Side-chain swaps in a nanobody against an alpha/beta hydrolase

The target is an alpha/beta hydrolase, or possibly one domain of it.

Target sequence: MSILNVLISRDQLVVAVDTLAEDALTGSHSAGAKMLLIPQHNVLLATRGGAQFFLKIYELVLQASFRADFSIEKLSAEMGSVMDQLWPNYERAAAEADLPIEQLGTEIILGGWSSGSGRMMATAYAKSDSRCPTTVQPIGGQFASPGDPLKGVAPSMLQADLMTAGRLQAHYLNEQMGRQVAGGRLLIGFLQQGQAVVKDLGPI

Starting nanobody, numbered sequentially along the chain: EVQLVESGGGVVQPGGSLRLSCVASRIFSSGDPMAWYRQTPGNQRDWLATITYGGITQYADSVKGRFTVSRDNAKNTVYLQMNSLRPEDTALYYCRDKRFGYWGQGTLVTVSS

Here is the predicted structure of the unmutated complex.
């Protein structure tokens, strides 16, 4: 279980994630990197779910980034199909490792600058099993998960406000689940034209 | 804890209609894609329809044109409107939170022939 907070304007994108990771078999806690950059193209990938699937997606996007026809528009249009094509192998490998198949659900955030439209784009992709197509949800302002603890809170890209939002989200999840399922540190990715940065904002 | 509760199942004649409801936990109401599946005895659960928070829908070919998924985010409720029901639609119907893989208990639909 993890928190996600995505804020997008015409010129800027912020993605916030927690760093708490939980072993699916033992429940042991560790710190996880849930965000990766392709900075020369102003592209950010973030995830909730299995690290192995995320790393495979990142590998393919990185390989594609060397092609002359690489663009955030093309990548955004193709990501859902790529996730559908990769999922059966991931599901099979997880079954062979005796992992709980019902809990493989994965969300990918793809964000980046579109030189074609002169604005930031962001899209959420969710995959849960081999029978269901990957869902595709463009993000036009804020996408928060969980979102309920942020109802009535004005969206803000200020770091202090991002910390407050992350703490509200983690507290909400931990109370609802009766155990720590979100926490560690708040990691943010920030994109604007010509800049891609990841920053650790501290403990939440 | 996350809970999903399906309702609205029952017995209906071929060609009839039913509307199923699924009330979802508060935890994931604002961002979670929700889906409907069905299961006959001895088989895996088959996917039917998905709806995103923003209202984007997808349907399996077997139900496209007959079933409509919708959601009321203020009530954390997802609906499945089933029209032109056939005997092969007889099954236990489940809703699922696609992001986290939670399932409801199911609601039984019987289309008598």
């Amino acid at each position: 279980m993890s928190i996600l907070n995505v804020l997008i304007s015409r010129d800027q994108l912020v993605v916030a994630v927690d760093t708490l990771a939980e072993d699916a078999l033992t429940g042991s806690h560790s710190a996880g990197a849930k965000m990766l950059l392709i900075p020369q193209h102003n592209v950010l990938l973030a995830t909730r779910g299995g690290a192995q699937f995320f790393l495979k997606i990142y590998e393919l996007v990185l390989q594609a980034s060397f092609r002359a026809d690489f663009s955030i528009e093309k990548l955004s249009a193709e990501m859902g199909s790529v996730m559908d094509q990769l999922w059966p192998n991931y599901e099979r490998a997880a079954a062979e490792a005796d992992l709980p198949i019902e809990q493989l659900g994965t969300e990918i955030i793809l964000g980046g600058w579109s030189s074609g439209s002169g604005r930031m784009m962001a899209t959420a992709y969710a995959k849960s099993d081999s029978r269901c197509p990957t869902t595709v949800q463009p993000i036009g302002g804020q996408f928060a998960s969980p979102g309920d603890p942020l109802k009535g809170v004005a969206p803000s890209m200020l770091q202090a406000d991002l910390m407050t939002a992350g703490r509200l989200q983690a507290h909400y999840l931990n109370e609802q689940m009766g155990r720590q399922v979100a926490g560690g540190r708040l990691l943010i990715g920030f994109l604007q034209q010509g800049q891609a940065v990841v920053k650790d904002l501290g403990p939440i | 804890e996350v809970q999903l509760v399906e309702s609205g199942g029952g017995v209906v004649q071929p060609g009839g209609s039913l509307r199923l409801s699924c009330v979802a936990s508060r935890i994931f109401s604002s961002g979670d894609p929700m889906a409907w599946y069905r299961q006959t005895p001895g088989n895996q659960r088959d996917w039917l329809a998905t709806i995103t928070y923003g209202g984007i829908t997808q349907y399996a070919d077997s139900v496209k044109g007959r079933f409509t998924v919708s959601r009321d985010n203020a009530k954390n409720t997802v609906y499945l409107q089933m029209n032109s029901l056939r005997p092969e639609d007889t099954a236990l119907y489940y809703c699922r939170d696609k992001r986290f893989g939670y399932w409801g208990q199911g609601t039984l639909v019987t289309v008598s022939s």

Every structure and binding outcome here was predicted by computation rather than measured.

The first trial was G54L, in CDR2, and once it was made the predicted interaction was badly undermined. The glycine's backbone had hydrogen bonded to target Q137, whereas leucine only rested against that residue. Glycine can adopt backbone shapes that are awkward for other residues, so the loop may have needed that freedom. The starting design stayed as the current lead.

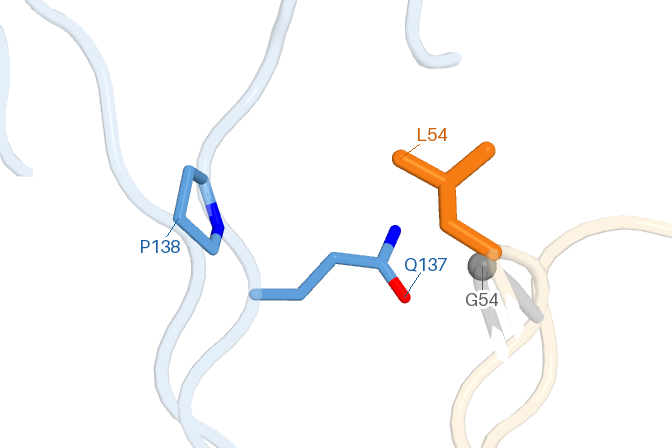
G54L beside target Q137 and P138, with the old side chain gray, the new one orange and target residues blue. Only one of the repeated predictions is pictured each time, with dashes for its possible hydrogen bonds; a bond that most other predictions lack is treated as absent in the text.

Predicted binding under G101P, in CDR3, was roughly preserved. Glycine had only grazed target E102, while the proline ring settled against E102 and Q103. The loop apparently tolerated a rigid residue here, but the extra contact brought no clear benefit and the swap was not kept.

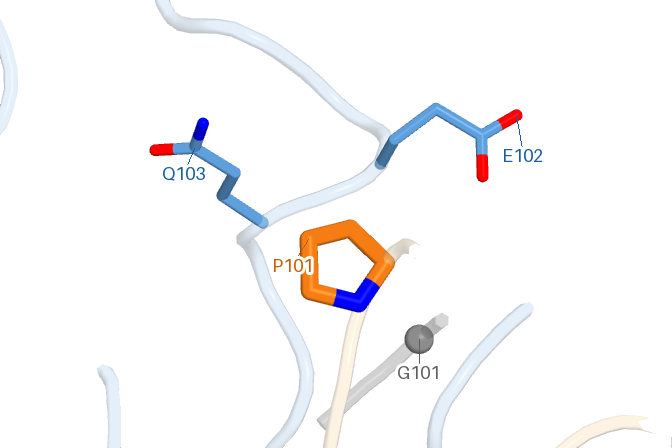
G101P with target E102 and Q103.

Next came R99F, also in CDR3, and this binder was predicted to bind more strongly than the current lead. Arginine had formed a salt bridge with target E107 and a hydrogen bond with S145, but it also lay against the target's positively charged R48. Phenylalanine gave up those polar bonds and fitted against R48, G49 and G105, while the binder's D32 gained a salt bridge to R48. Removing the repulsion and letting an acid pair with R48 probably outweighed the losses. This became the current lead.

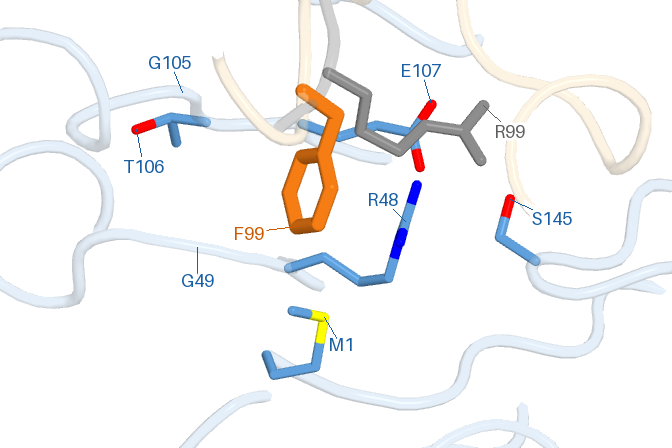
R99F among target R48, G49, G105, E107 and S145.

Modelled engagement of the target by the S30T/F99Y variant waned. In CDR1, threonine traded serine's contact with target G147 for a hydrogen bond to D148. Tyrosine still lay on target R48 and G105 but lost G49. Its hydroxyl may have fitted poorly there, although either swap could have caused the decline. Both were dropped.

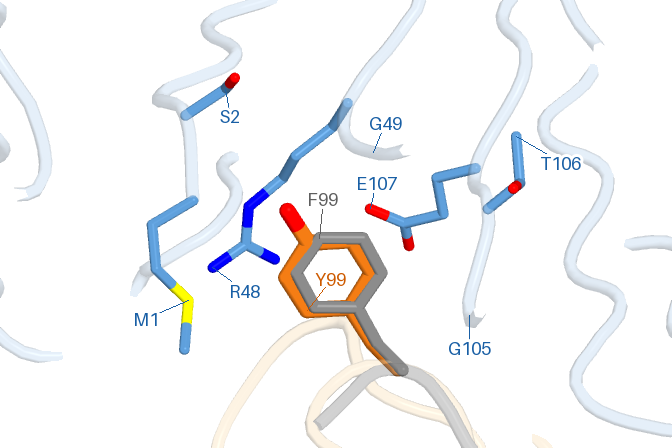
F99Y near target R48, G49 and G105.

Taken alone on the lead that now carried F99, G54L was again predicted to bind far less tightly. As before, leucine touched target Q137 without the backbone hydrogen bond. The binder's I56 also came off Q137 and its Q58 lost a bond to the target's T134 backbone, suggesting that the disturbance spread along CDR2.

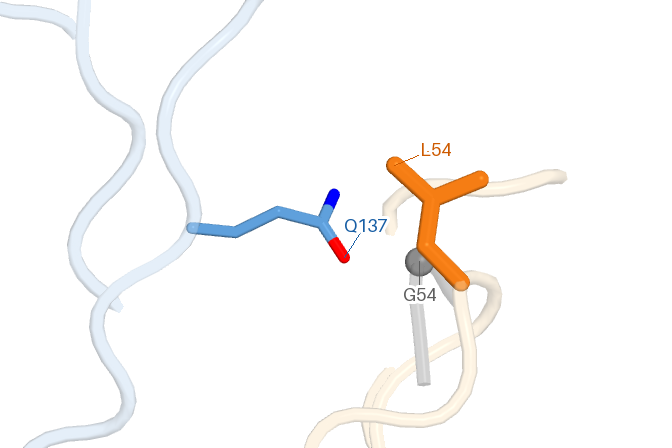
G54L next to target Q137.

The sequence containing G31N/G54L bound more loosely than the current lead in the prediction, though the drop was smaller than with G54L alone. In CDR1, G31 had merely brushed target F143 and S145, whereas asparagine hydrogen bonded to the backbone of A144. L54 also retained the backbone bond to target Q137 this time. Asparagine seemed to soften the cost of leucine, but not enough for the pair to be kept.

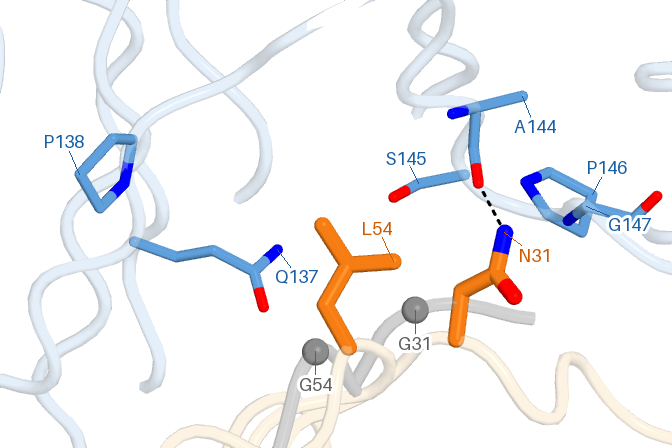
G31N and G54L with target Q137, A144 and S145.

Once T52G/F100N was made, the modelled interaction was severely weakened. T52 in CDR2 had leaned on target T135 and hydrogen bonded to Q137, both on a strand, and glycine kept only a faint touch on T135. In CDR3, asparagine still contacted target M1 as phenylalanine had, but the binder's D32 lost its salt bridge to R48. Stripping away threonine's side chain was a plausible cause, though losing the aromatic ring may also have mattered.

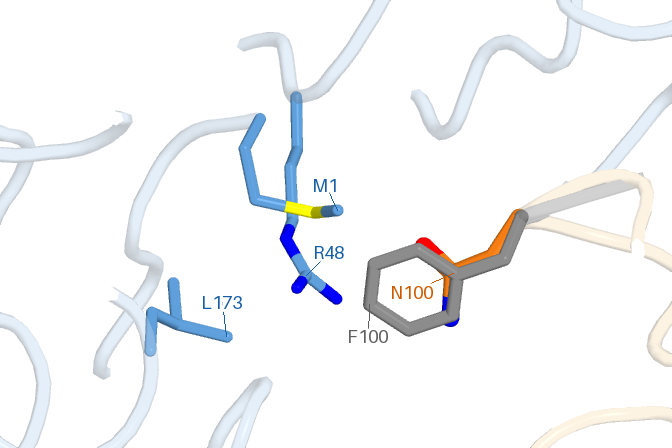
F100N near target M1, R48 and L173.

Predicted binding under S30I/D32Y, both in CDR1, was greatly impaired. Isoleucine found no lasting partner where serine had touched target G147. Tyrosine lay against target R48 and S145 and hydrogen bonded to R48, but a neutral hydroxyl cannot balance arginine's charge as aspartate does. The missing salt bridge was a likely contributor, with the isoleucine's share unknown. The lead was unchanged.

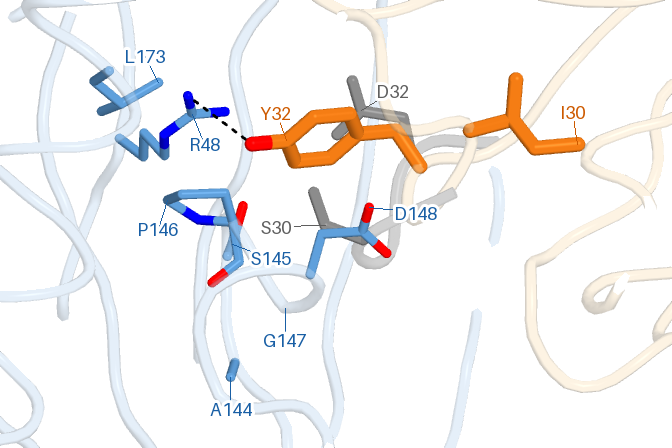
S30I and D32Y with target R48, S145 and G147.

R26S, in CDR1, gave a binder predicted to bind about as strongly as the current lead. Arginine had made only glancing contact with target D148 and Y172. Serine bonded to Y172 through its backbone and also hydrogen bonded to Q176, on a target helix. Neither the long charged side chain nor the new bonds seemed to count for much, and R26 stayed.

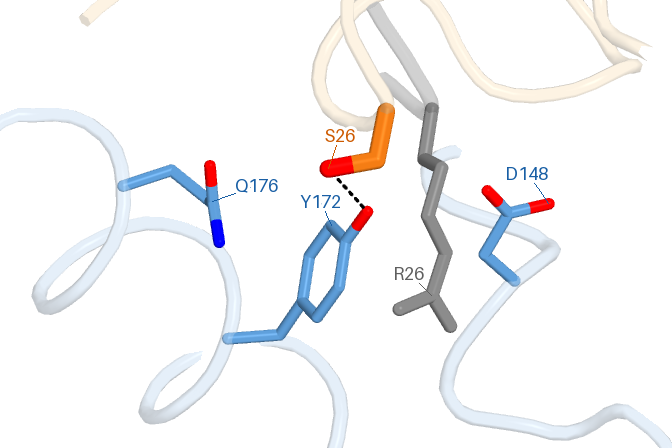
R26S beside target D148, Y172 and Q176.

Computed engagement by the F28Y/G31Y variant intensified. Neither aromatic at binder position 28 held a stable contact with the target. Y31, however, reached where glycine could not, spreading over target Q142, F143, A144 and G147 and hydrogen bonding to the Q142 backbone. The binder's T52 and Y53 also settled against target Q137. The contacts pointed to Y31 as the likelier source of the gain, and both swaps entered the current lead.

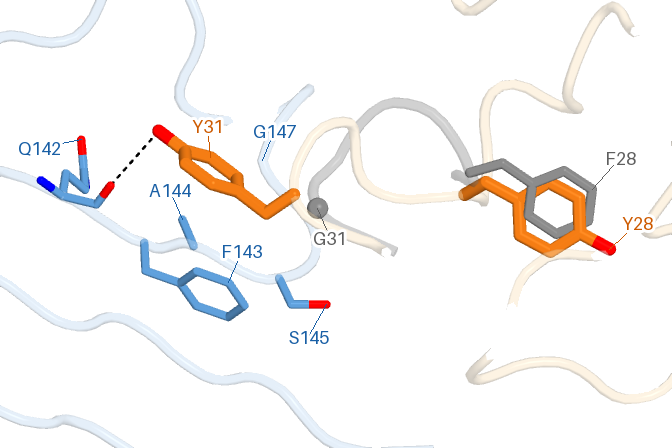
F28Y and G31Y with target Q142, F143, A144 and G147.

On its own, Y31F was predicted to bind less tightly than the current lead. Removing just the hydroxyl cost the bond to the target's Q142 backbone and the packing on Q142 and F143, leaving the ring on A144 and G147. The binder's Y53 also lost contact with target Q137 and F143. The hydroxyl probably held the ring in a useful position, and tyrosine was retained.

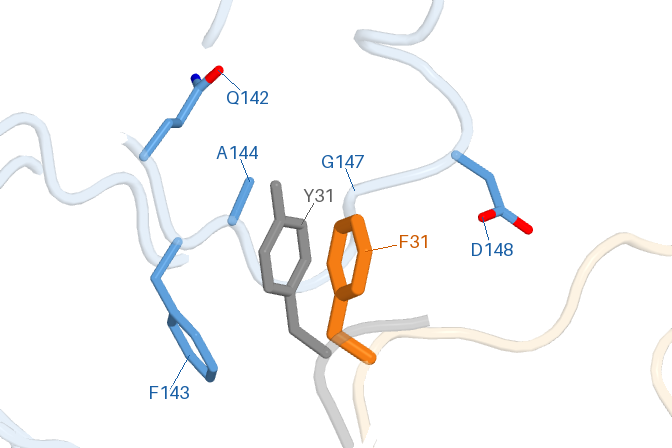
Y31F beside target Q142, F143, A144 and G147.

The sequence containing S29N/F100Y was computed to bind more tightly. In CDR1, serine had bonded to the target's A144 backbone and touched S145. Asparagine's longer amide side chain sat along the same stretch, which offers exposed polar groups, and the residue contacted P146 and hydrogen bonded to S145 and the G147 backbone. Y100 rested on target M1 just as phenylalanine had. The credit could not be divided, and both swaps joined the current lead.

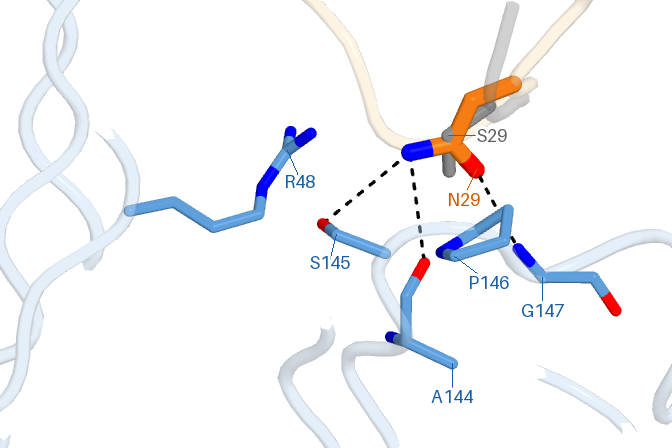
S29N along target A144, S145, P146 and G147.

Once D32G/Y100S was made, the predicted interaction fell off sharply. Glycine lost the salt bridge to target R48 and held no other contact, while serine scarcely reached M1. The binder's Y31 also lost its bond to the target's Q142 backbone. Aspartate had been close to the like-charged target E107, but any relief from removing it evidently did not cover these losses. Neither swap was kept.

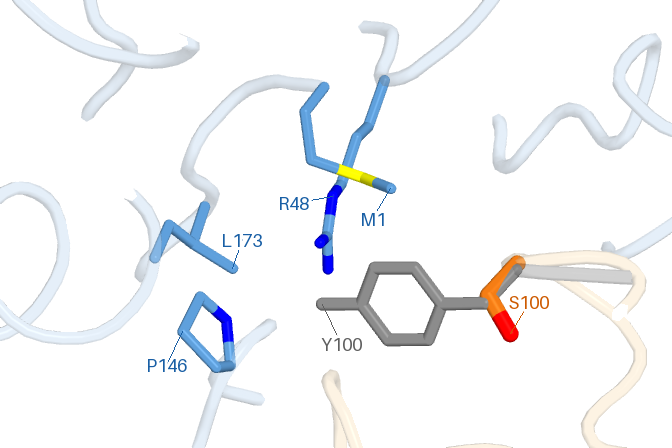
Y100S near target M1 and R48.

Modelled binding under N29S/K98I was essentially preserved. Serine bonded to the backbone of target A144 and G147, so the asparagine did not appear essential. In CDR3, K98 had stretched across target A126, K127, C132 and T135 and bonded to the P133 backbone. Isoleucine kept A126 and K127 and used its own backbone to bond to S128. One set of contacts seemed to substitute for another, and the lead stood.

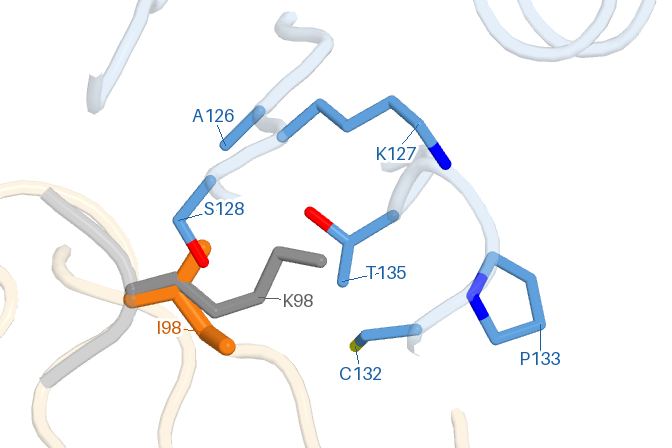
K98I among target A126, K127, S128, C132, P133 and T135.

With Y31G/K98Q, the binder was predicted to bind about as strongly as the current lead. Glycine surrendered nearly all of tyrosine's contacts, and glutamine replaced lysine's with a backbone bond to target S128. Elsewhere, binder Y37 gained packing on target R131, and binder Q58 on P133 and T135. The contacts did not readily explain why so much loss was tolerated, but the result cautioned against treating Y31 as indispensable. The pair was not adopted.

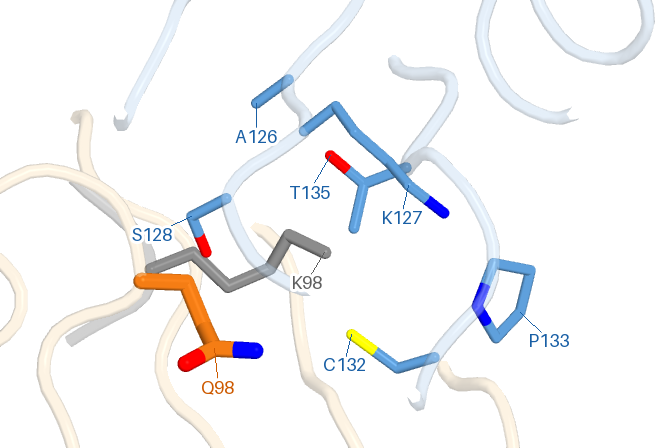
K98Q with target A126, K127, S128, C132, P133 and T135.

Predicted engagement by the N29W/T50Q variant persisted about unchanged. Tryptophan made no lasting contact, forfeiting asparagine's hold on target S145, P146 and G147. In CDR2, glutamine kept threonine's packing on target T135 and added a hydrogen bond to the P133 backbone. Either the swaps offset each other or both positions were forgiving, and the lead stayed the same.

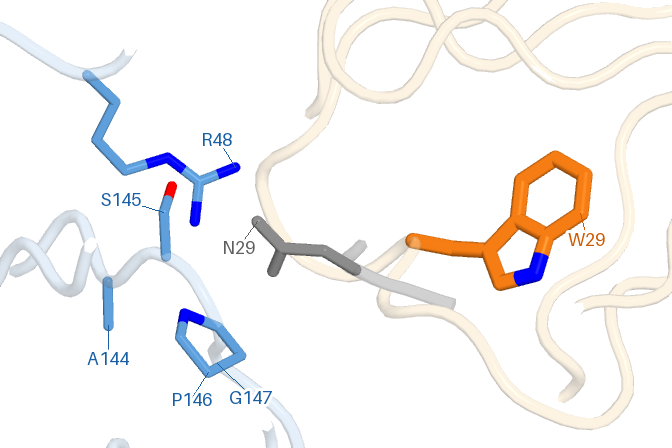
N29W near target S145, P146 and G147.

Taken together, R26T/R96L was predicted to bind far less tightly than the current lead. Threonine lost R26's hydrogen bond to the target's Q176 backbone. R96 in CDR3 had formed salt bridges with target E102 and D129 and bonded to the E102 backbone, none of which leucine could replace. The binder's W103 lost its bond to E102 as well. Since position 26 had tolerated serine earlier, removing the positive charge between these acids was the likelier cause.

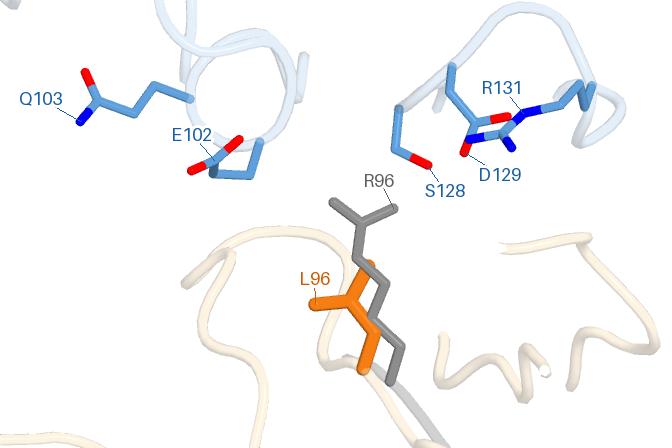
R96L with target E102, D129 and R131.

The sequence containing Y28F/D32Y bound much more loosely in the prediction. Y28 had only skimmed target D148 and Y172, and phenylalanine made no stable contact. Y32 again offered target R48 a hydrogen bond in place of the salt bridge, and the binder's N29 lost its bond to S145. Every variant lacking D32 had fared very poorly, which implicated the aspartate even though it was never swapped alone.

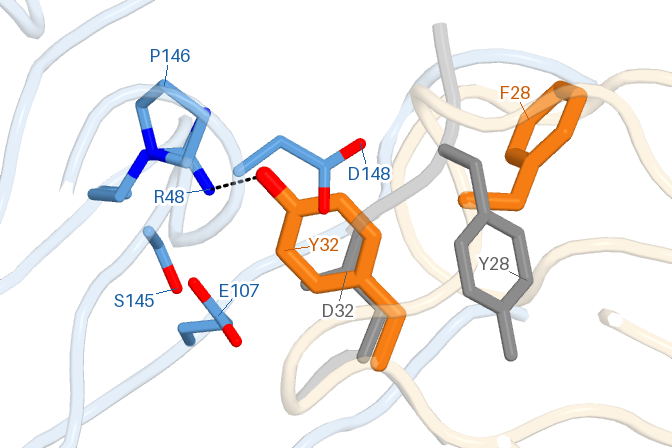
Y28F and D32Y with target R48, E107, S145 and D148.

The best design overall carried F28Y/S29N/G31Y/R99F/F100Y. It was predicted to bind far better than the start, with a confidently modelled interface.

Final sequence: EVQLVESGGGVVQPGGSLRLSCVASRIYNSYDPMAWYRQTPGNQRDWLATITYGGITQYADSVKGRFTVSRDNAKNTVYLQMNSLRPEDTALYYCRDKFYGYWGQGTLVTVSS

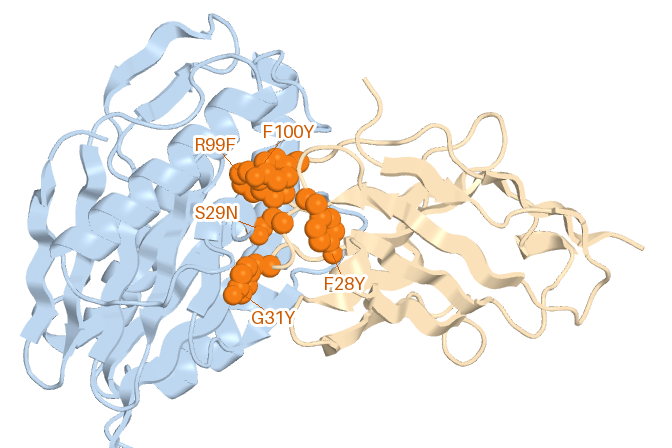
The final complex, with the target pale blue, the binder pale orange and side chains that differ from the start as orange spheres.

The predictions favor matching this target's charges, with aspartate at binder position 32 facing target R48 and arginine at 96 between target E102 and D129. Beside R48, they favor phenylalanine over arginine at binder position 99. Along the target strand carrying T135 and Q137, they favor threonine at 52 and glycine at 54. Tyrosine at 31 suits the target's Q142 to G147 stretch better than phenylalanine, though glycine was tolerated alongside K98Q. An aromatic at 100, against target M1, also looks preferable, on evidence from paired swaps only.

Binder positions 26, 29, 50, 98 and 101 appear more permissive, and extra contacts there did not reliably improve predicted binding. The changes to avoid are leucine at 54, a positive charge at 99, phenylalanine in place of Y31 and, less certainly because they came with other swaps, neutralizing D32 or R96 and shrinking positions 52 or 100.